Designing a nanobody against a nuclear transport factor 2 family protein

A tryptophan on one of the target's strands is the landmark of this site, with valines, an isoleucine and a phenylalanine on the strands nearby. The target is a nuclear transport factor 2 family protein from Brevundimonas, possibly just one domain of it, and the binder is a 121-residue nanobody. All structures and binding effects here are computed, not measured.

Target sequence: AQFCAYATPYFSQGKGWTYRPHDRVTTLAPGDCRCIVWFDELLDNDAYGLVRGSGVVRLTEAGWKIEQYVLSLPVPNDKAKAVVALIAAEPAD

Starting nanobody: QVQLVESGGGLVQAGGSLRLSCAASGYTGDLFIMGWFRQAPGKEREGVAAMFWSDDNELYADSVKGRFTISRDKGKNTVYLQMDSLKPEDTATYYCAALFFDYGEPGEQHWGQGTQVTVSS

The two are predicted to dock like this:
């Protein structure tokens, strides 16, 4: 949460940071309008390693709009307590 | 800066064919969907065909299914629209469109300048 928020503002101001998506799965919402797509993907980043993104895109006649995107660093279950302890031990600065 | 460069429009008789292309350059994000919209005089803009960039999923407006085929060349970041069995009602300005994710901020949709397709009866 804080880790992702810190990184996100930093990289929105510059270039050179790269996420390389793979294994994206897109799903067109059922129904006749064909106007909502949700997706899930994995991404590689040189600094963070494996990253996961998911979101929703609306397809309209005015264009295509991102309605939601969530980017996170997945933690395997058997490592979660260690990560929590690491986060709790780090100083605020 | 993202640039979408369209080509392939023109004048054709009904029943004829045209092939549109659109190349994307100048982007730093990840391409999500690319495709075509059109607008005829006095009408609202409408989606024509689109292709998701990470897989082979294709979308078509009902009015063009079976006559138009979208395709892509990932190596050139280019989308193509093969338009067969053209009808006068296909007359419109055709706009290339692309949506990119920039993972540091919300992505933006971009439009080409448009290319005219005119189908005479």
């Amino acid at each position: 949460a804080q880790f992702c928020a810190y990184a996100t503002p930093y990289f929105s101001q510059g270039k050179g940071w790269t996420y390389r998506p793979h294994d994206r799965v897109t799903t067109l919402a059922p129904g006749d309008c064909r106007c909502i797509v949700w997706f899930d993907e994995l991404l590689d980043n040189d600094a963070y390693g494996l990253v996961r993104g998911s979101g929703v895109v609306r397809l309209t006649e005015a264009g295509w709009k991102i309605e939601q995107y969530v980017l996170s660093l997945p933690v395997p279950n058997d490592k979660a307590k260690a990560v929590v302890a690491l986060i709790a031990a780090e100083p605020a600065d | 800066q993202v640039q979408l460069v369209e080509s392939g429009g023109g004048l054709v008789q009904a029943g004829g064919s045209l092939r549109l292309s659109c190349a994307a350059s100048g982007y730093t994000g990840d391409l999500f969907i690319m495709g075509w919209f059109r607008q005829a005089p006095g009408k609202e803009r409408e989606g024509v065909a689109a292709m998701f960039w990470s897989d082979d999923n294709e979308l078509y407006a009902d009015s063009v299914k079976g006559r138009f085929t979208i395709s892509r060349d990932k190596g050139k970041n280019t989308v193509y629209l093969q338009m067969d069995s053209l009808k006068p009602e296909d007359t419109a300005t055709y706009y290339c469109a692309a949506l990119f994710f920039d993972y540091g901020e919300p992505g933006e949709q971009h439009w080409g300048q448009g290319t005219q397709v005119t189908v005479s009866s």

Numbering runs sequentially along each chain rather than following an antibody scheme. At the start, the target's Trp64 touches side chains from all three binding loops (CDR1, CDR2 and CDR3) and from the framework. Mutations are always in the binder, and each mutant is compared with the parent sequence, the best design up to that point.

1. Q: Asn57 in CDR2 hydrogen-bonds to target Thr26. Is Asn57 to Leu a predicted gain, loss or wash? A: A wash, so the parent sequence stays. Leucine rests against the threonine, and binder Asp55 picks up a hydrogen bond to that residue's backbone. The new contacts may simply offset the lost bond.

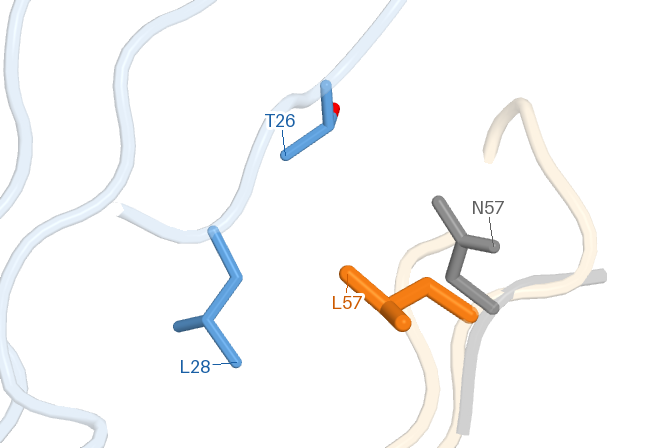
Asn57 to Leu beside target Thr26 and Leu28, with the old side chain in gray, the new one in orange and target residues in blue. The close-ups each come from a single predicted structure, whose polar contacts are dashed; a bond that most other predictions lack is treated as absent in the text.

2. Q: Asp55 in CDR2 hydrogen-bonds to target Thr26, and Phe101 in CDR3 lies against target Phe39 and Ile66. What do Asp55 to Ser and Phe101 to Trp do to predicted affinity? A: They reduce it, and both are dropped. No reliable binding arrangement emerges. Serine may be too short for the bond, or tryptophan too large for the space, but the pair cannot tell us which.

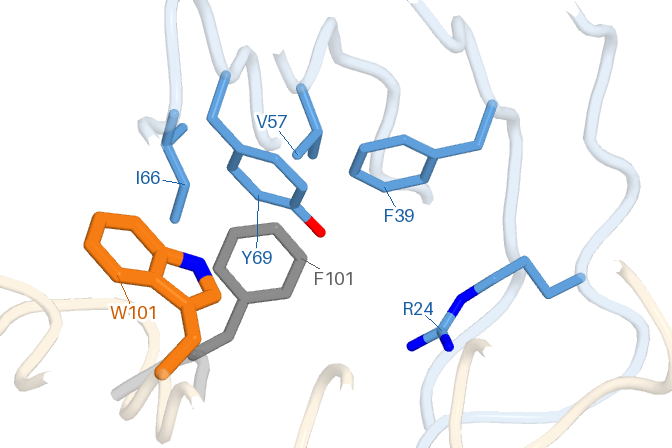
Phe101 to Trp among target Phe39, Val57, Ile66 and Tyr69.

3. Q: Phe32 in CDR1 touches target Arg24, Thr26, Phe39 and Val57. Tyr103 in CDR3 touches target Tyr19, Leu43 and Tyr69 and hydrogen-bonds to Glu41. Do Phe32 to Tyr and Tyr103 to Ala hurt predicted binding? A: Yes, severely, and neither is kept. The model cannot place this mutant with confidence. One mutation adds a hydroxyl in largely nonpolar surroundings and the other removes a well-connected ring, so either could be responsible.

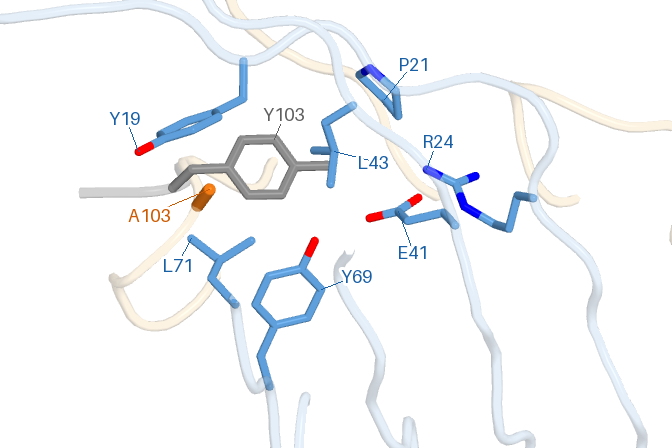
Tyr103 to Ala near target Tyr19, Glu41, Leu43 and Tyr69.

4. Q: In CDR2, Ser54 leans on target Arg24 and Asn57 bonds to target Thr26. What is the call on Ser54 to Gly with Asn57 to Leu: keep, cut or indifferent? A: Keep; predicted binding improves, and this becomes the parent sequence. Glycine has no lasting target contact, and leucine sits on Thr26. Binder Trp53 gains a backbone hydrogen bond to target Arg24, and Asp55 one to the backbone of target Thr26. Since Leu57 alone was neutral, glycine probably makes the difference, perhaps with leucine's help, by letting the loop settle against the target.

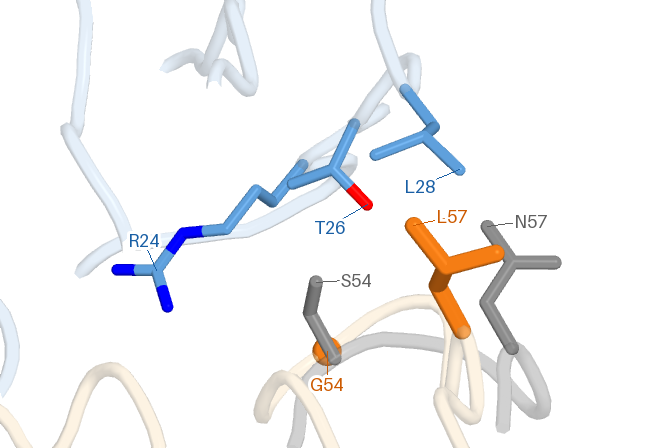
Ser54 to Gly and Asn57 to Leu beside target Arg24, Thr26 and Leu28.

5. Q: Gly35 in CDR1 only grazes target Trp64, as Gly104 in CDR3 does target Ala5 and Tyr6. Do Gly35 to Phe and Gly104 to Arg undermine the modelled binding? A: No, the mutant keeps pace, but it is not adopted. Phenylalanine meets target Gly63 and Trp64, and arginine reaches target Gly16. The binder shifts, losing backbone hydrogen bonds to target Arg24 and Glu61, so the added bulk seems to trade some contacts for others.

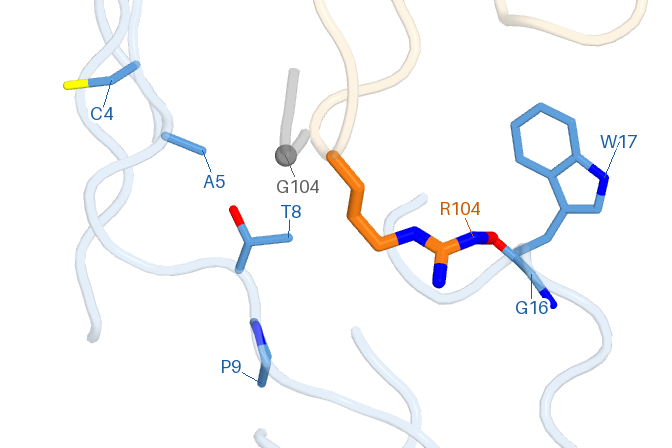
Gly104 to Arg near target Ala5, Gly16 and Trp17.

6. Q: In CDR3, Gly107 brushes target Ile66, while Gln109 touches target Gly63 and Trp64 and bonds to the latter's backbone. Are Gly107 to Asp and Gln109 to Asn likely to strengthen binding? A: Yes, predicted binding improves, and both join the parent sequence. Asparagine preserves the glutamine's contacts. Aspartate lies against target Lys65 and Ile66 and hydrogen-bonds to the Ile66 backbone. An acid beside a lysine is a plausible benefit, though this pair does not isolate it.

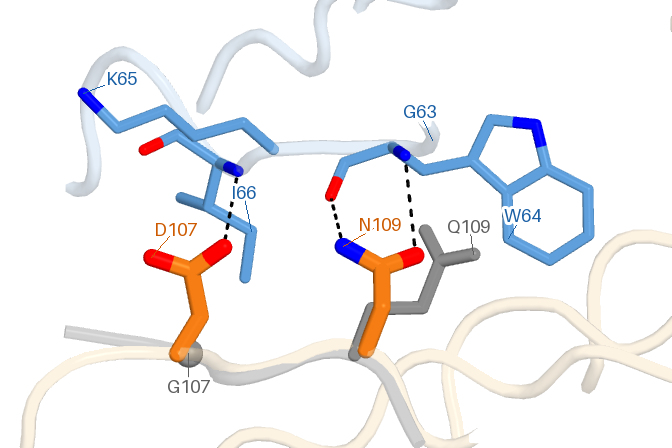
Gly107 to Asp and Gln109 to Asn along target Gly63, Trp64, Lys65 and Ile66.

7. Q: Ile33 in CDR1 rests on target Trp64. Is Ile33 to Glu a predicted gain, loss or wash? A: A gain, and Glu33 enters the parent sequence. Glutamate still lies against the tryptophan, presumably through its methylene groups. Binder Phe32 regains target Val57 and binder Ala50 regains target Trp64, while other contacts fade. No charged partner appears, and the contacts do not clearly explain the improvement.

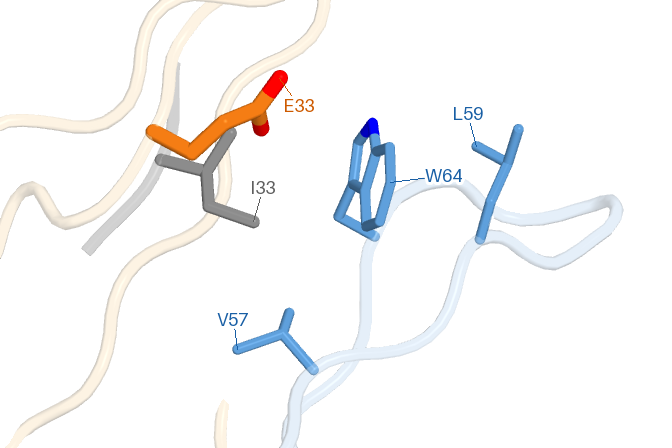
Ile33 to Glu near target Val57, Leu59 and Trp64.

8. Q: Phe52 in CDR2 sits against target Val37, Val57 and Trp64, and Phe101 against target Ile66 and Tyr69. What do Phe52 to Tyr and Phe101 to Asp do to predicted affinity? A: They reduce it sharply and are discarded. The complex has no dependable model. Both bring polar groups onto hydrophobic surface, where shedding water is costly, so either could be at fault.

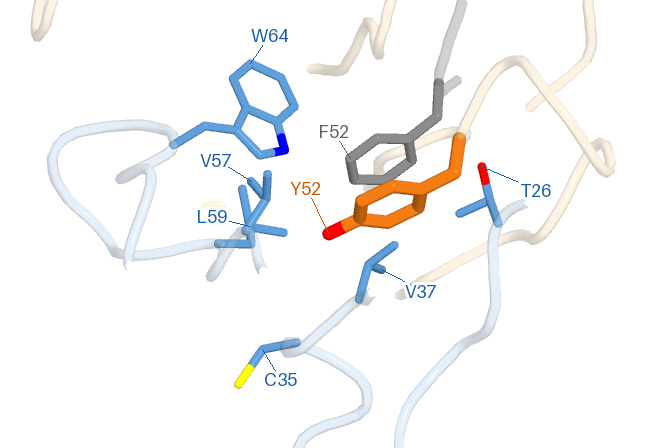
Phe52 to Tyr among target Val37, Val57, Leu59 and Trp64.

9. Q: Phe32 now nestles among target Arg24, Phe39, Val57 and Ile66. Does Phe32 to Tyr, on its own, hurt predicted binding? A: Yes, greatly, so phenylalanine stays. Tyrosine hydrogen-bonds to target Glu41 but leaves Val57 and Ile66, and binder Tyr103 loses its bond to target Arg24. The hydroxyl probably draws the ring away from its hydrophobic seat. A new hydrogen bond can cost more than it earns.

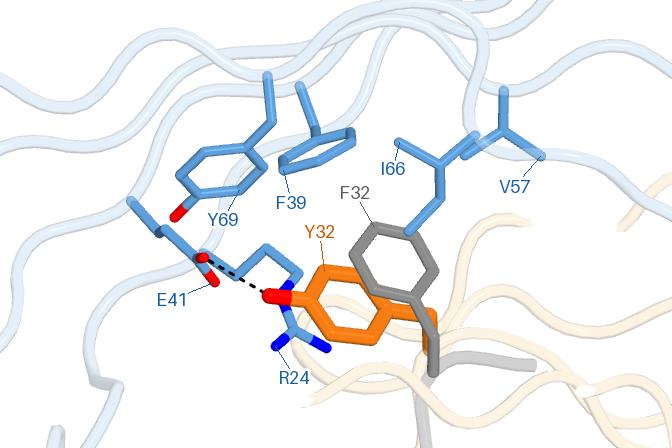
Phe32 to Tyr among target Arg24, Phe39, Glu41, Val57 and Ile66.

10. Q: Phe32 occupies that same seat, and Trp53 in CDR2 bonds through its backbone to target Arg24. For Phe32 to Leu with Trp53 to Arg, is it keep, cut or indifferent? A: Cut; predicted binding is much worse. Leucine misses target Val57, and the salt bridge that binder Asp107 makes with target Lys65 in the parent sequence disappears. Arginine retains the backbone bond. Leucine may underfill the space, or the new positive charge may sit badly near target Arg24.

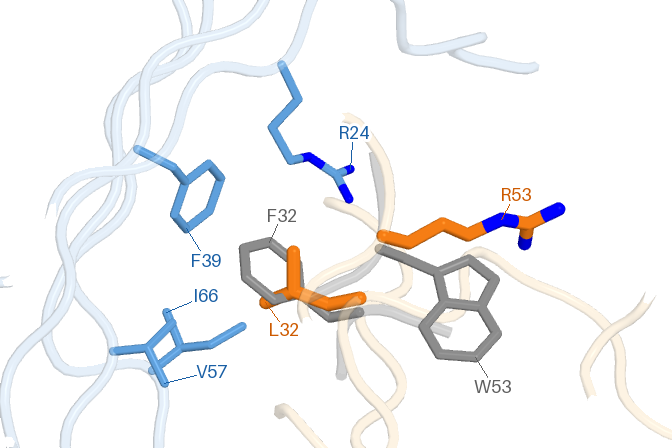
Phe32 to Leu and Trp53 to Arg near target Arg24, Phe39, Val57 and Ile66.

11. Q: Phe32 touches target Arg24, Phe39, Val57 and Ile66, and its neighbour Glu33 touches target Trp64. Do Phe32 to Met and Glu33 to Lys undermine the modelled binding? A: Yes, heavily, and the parent sequence stands. No trustworthy placement results. Flexible methionine may be a poor substitute for a flat ring, but the charge reversal next door could matter too.

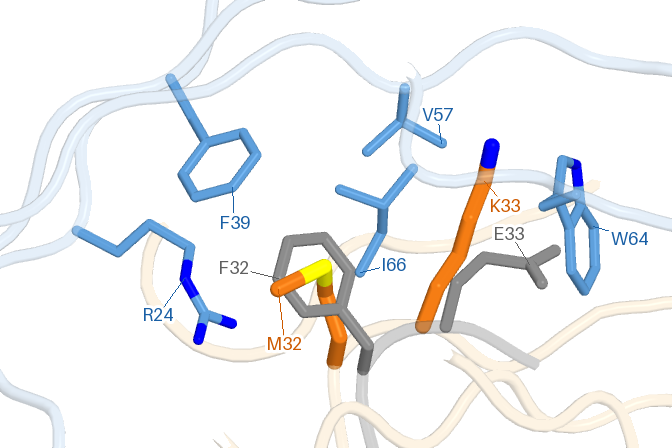
Phe32 to Met and Glu33 to Lys near target Phe39, Val57, Trp64 and Ile66.

12. Q: Phe32 has the same partners, while Asp55 lies along target Arg24, Val25 and Thr26, bonding to the threonine's side chain and backbone. Are Phe32 to Val and Asp55 to Lys likely to strengthen binding? A: No, they are predicted to weaken it greatly, and both are dropped. The binder's position becomes uncertain. Valine is much smaller than the ring, and lysine cannot accept hydrogen bonds as aspartate does. Either could explain the loss.

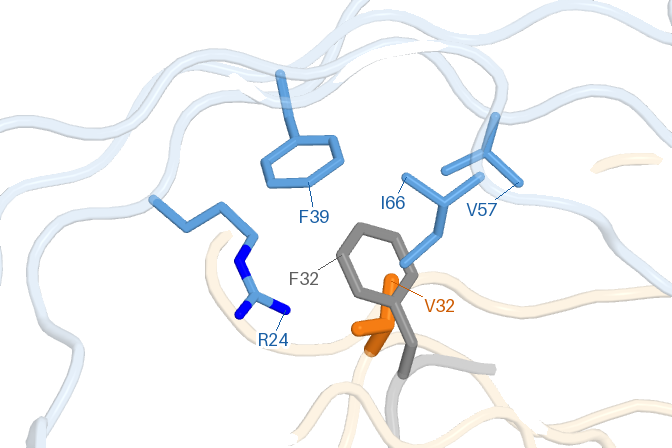
Phe32 to Val among target Arg24, Phe39, Val57 and Ile66.

13. Q: Phe52 contacts target Val37, Val57 and Trp64. Tyr103 contacts target Tyr19, Pro21, Leu43 and Tyr69 and hydrogen-bonds to Arg24 and Glu41. Are Phe52 to Tyr and Tyr103 to Leu a predicted gain, loss or wash? A: A large loss, and neither is retained. There is no convincing model to inspect. Leucine's side chain cannot make tyrosine's hydrogen bonds, but Tyr52 has now appeared in two failing pairs, so the blame is unresolved.

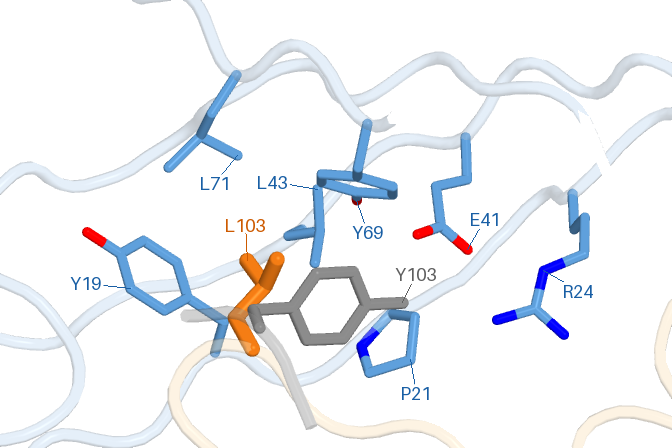
Tyr103 to Leu among target Tyr19, Pro21, Arg24, Glu41, Leu43 and Tyr69.

14. Q: Leu57 covers target Thr26 and Val37, and Phe101 covers target Ile66 and Tyr69. What do Leu57 to Ile and Phe101 to Tyr do to predicted affinity? A: They lower it steeply and are set aside. Isoleucine hardly reaches Thr26 and loses Val37, while tyrosine keeps the old ring's partners. Binder Asn109 and Trp111 lose hydrogen bonds to target Lys65 and Ala62. Isoleucine's branching may fit poorly, but since asparagine was tolerated there, the added hydroxyl is also a suspect.

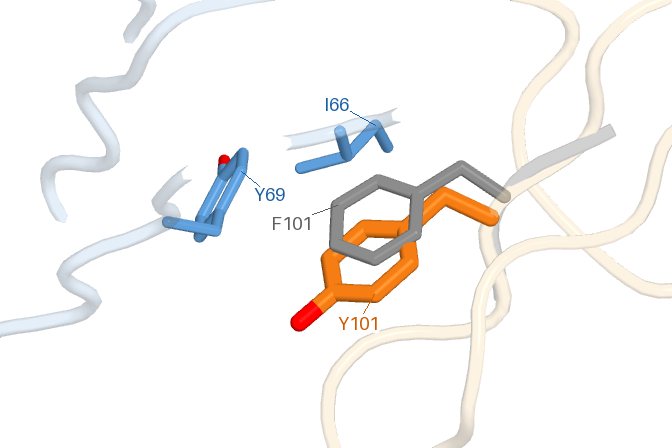
Phe101 to Tyr beside target Ile66 and Tyr69.

15. Q: Asp107 forms a salt bridge with target Lys65, touches target Ile66 and bonds to its backbone. Does Asp107 to Leu hurt predicted binding? A: Yes, badly, so aspartate stays. Leucine keeps only the nonpolar contact with Ile66. A bulky, oily side chain probably suits this spot poorly, covering a backbone group it cannot bond to.

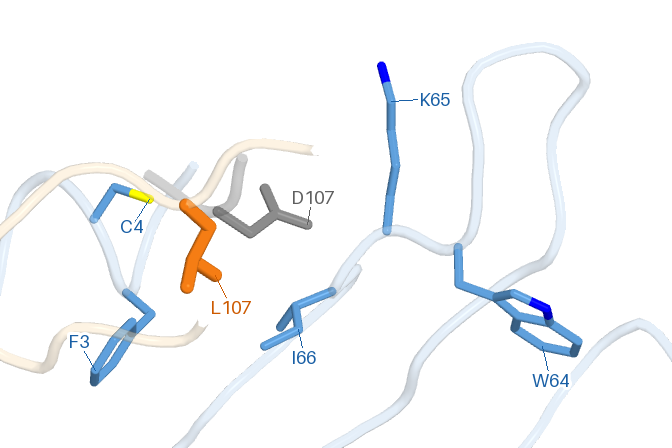
Asp107 to Leu near target Trp64, Lys65 and Ile66.

16. Q: Trp53 has its backbone bond to target Arg24, and Asp107 its links to target Lys65 and Ile66. For Trp53 to Tyr with Asp107 to Ser, is it keep, cut or indifferent? A: Indifferent; predicted binding is flat, and the parent sequence is unchanged. Tyrosine keeps the backbone bond, while serine just skims Ile66. Unless tyrosine is compensating, the salt bridge is dispensable, which suggests that leucine's trouble at 107 was its bulk and hydrophobicity.

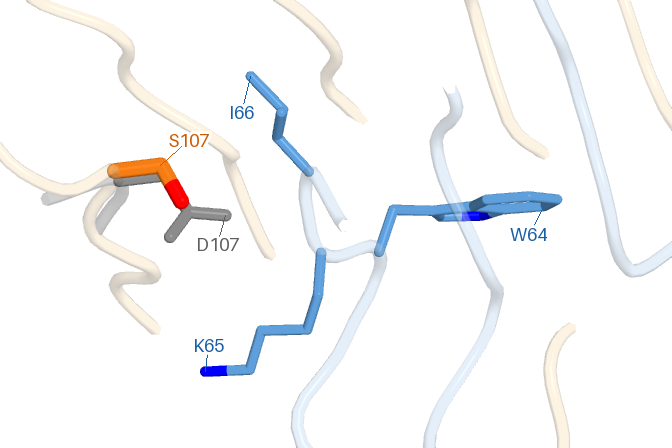
Asp107 to Ser near target Trp64, Lys65 and Ile66.

17. Q: Leu99 in CDR3 nestles against target Trp64 and Ile66. Does Leu99 to Lys undermine the modelled binding? A: Yes, drastically, and leucine remains. The prediction no longer settles on a credible complex. Lysine would probably bury a positive charge against hydrophobic side chains, with no acid to balance it.

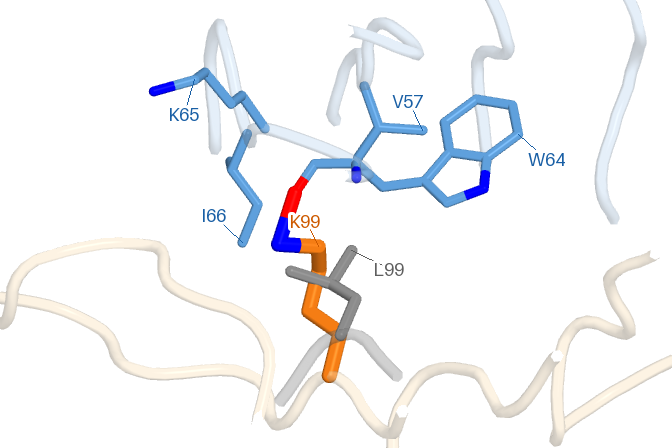
Leu99 to Lys near target Val57, Trp64, Lys65 and Ile66.

18. Q: Asp55 runs along target Arg24 and Val25 and bonds to the side chain and backbone of target Thr26. Is Asp55 to Glu likely to strengthen binding? A: No, it is predicted to weaken it greatly and is rejected. Glutamate touches only Val25, and binder Tyr103 loses its bond to target Arg24. The charge is unchanged, so the extra methylene probably carries the carboxylate past its bonding position.

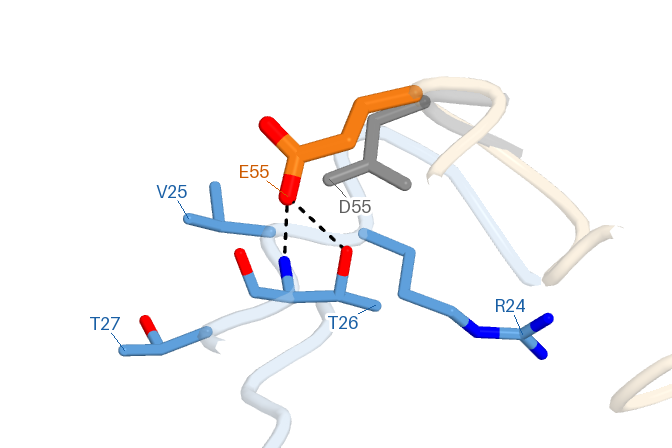
Asp55 to Glu along target Arg24, Val25, Thr26 and Thr27.

19. Q: Asn109 hydrogen-bonds to target Lys65 and to the backbone of target Trp64. Is Asn109 to Gln, a return to the starting residue, a predicted gain, loss or wash? A: A wash, so asparagine stays. Glutamine holds the backbone bond but not the one to Lys65. Either amide seems adequate, which points to Asp107 as the likelier source of the gain in mutant 6.

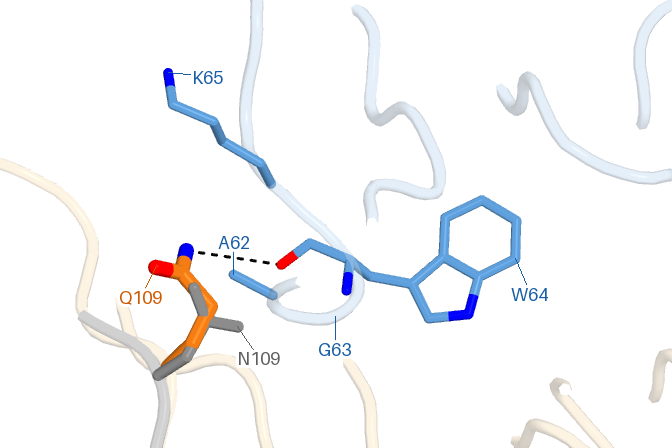
Asn109 to Gln along target Ala62, Gly63, Trp64 and Lys65.

The best design overall is mutant 7, carrying Ile33 to Glu, Ser54 to Gly, Asn57 to Leu, Gly107 to Asp and Gln109 to Asn. It is predicted to bind far better than the start, and its interface is modelled with confidence.

Final nanobody: QVQLVESGGGLVQAGGSLRLSCAASGYTGDLFEMGWFRQAPGKEREGVAAMFWGDDLELYADSVKGRFTISRDKGKNTVYLQMDSLKPEDTATYYCAALFFDYGEPDENHWGQGTQVTVSS

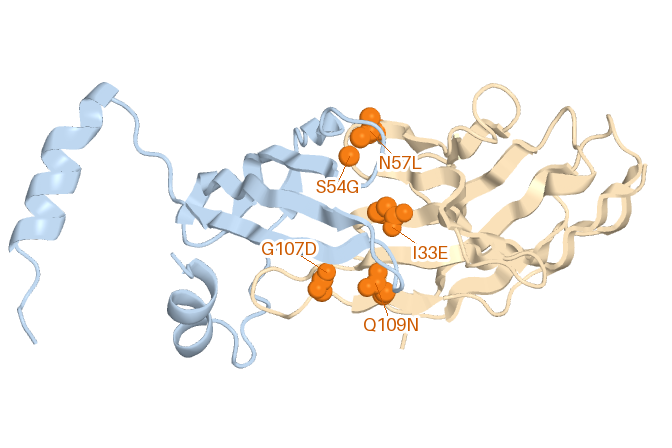
The final complex, with the target in pale blue, the binder in pale orange and the side chains that differ from the start as orange spheres.

So what does this target want? The predictions favor hydrophobic side chains over its Val37, Phe39, Val57, Trp64 and Ile66, supplied by binder Phe32, Phe52, Leu99 and Phe101. Binder Tyr103 adds a ring that also bonds to target Arg24 and Glu41. The evidence is direct for Phe32 and Leu99, whereas positions 52, 101 and 103 were changed only in pairs.

Around that core, the predictions favor aspartate at binder position 55 to bond with target Thr26, glycine at 54 together with leucine at 57, and glutamate over isoleucine at 33. Along target Trp64 to Ile66, they favor a small polar residue at binder position 107 and either amide at 109. They argue against a hydroxyl on the ring at 32, a positive charge at 99, a longer acid at 55 and a bulky hydrophobic residue at 107.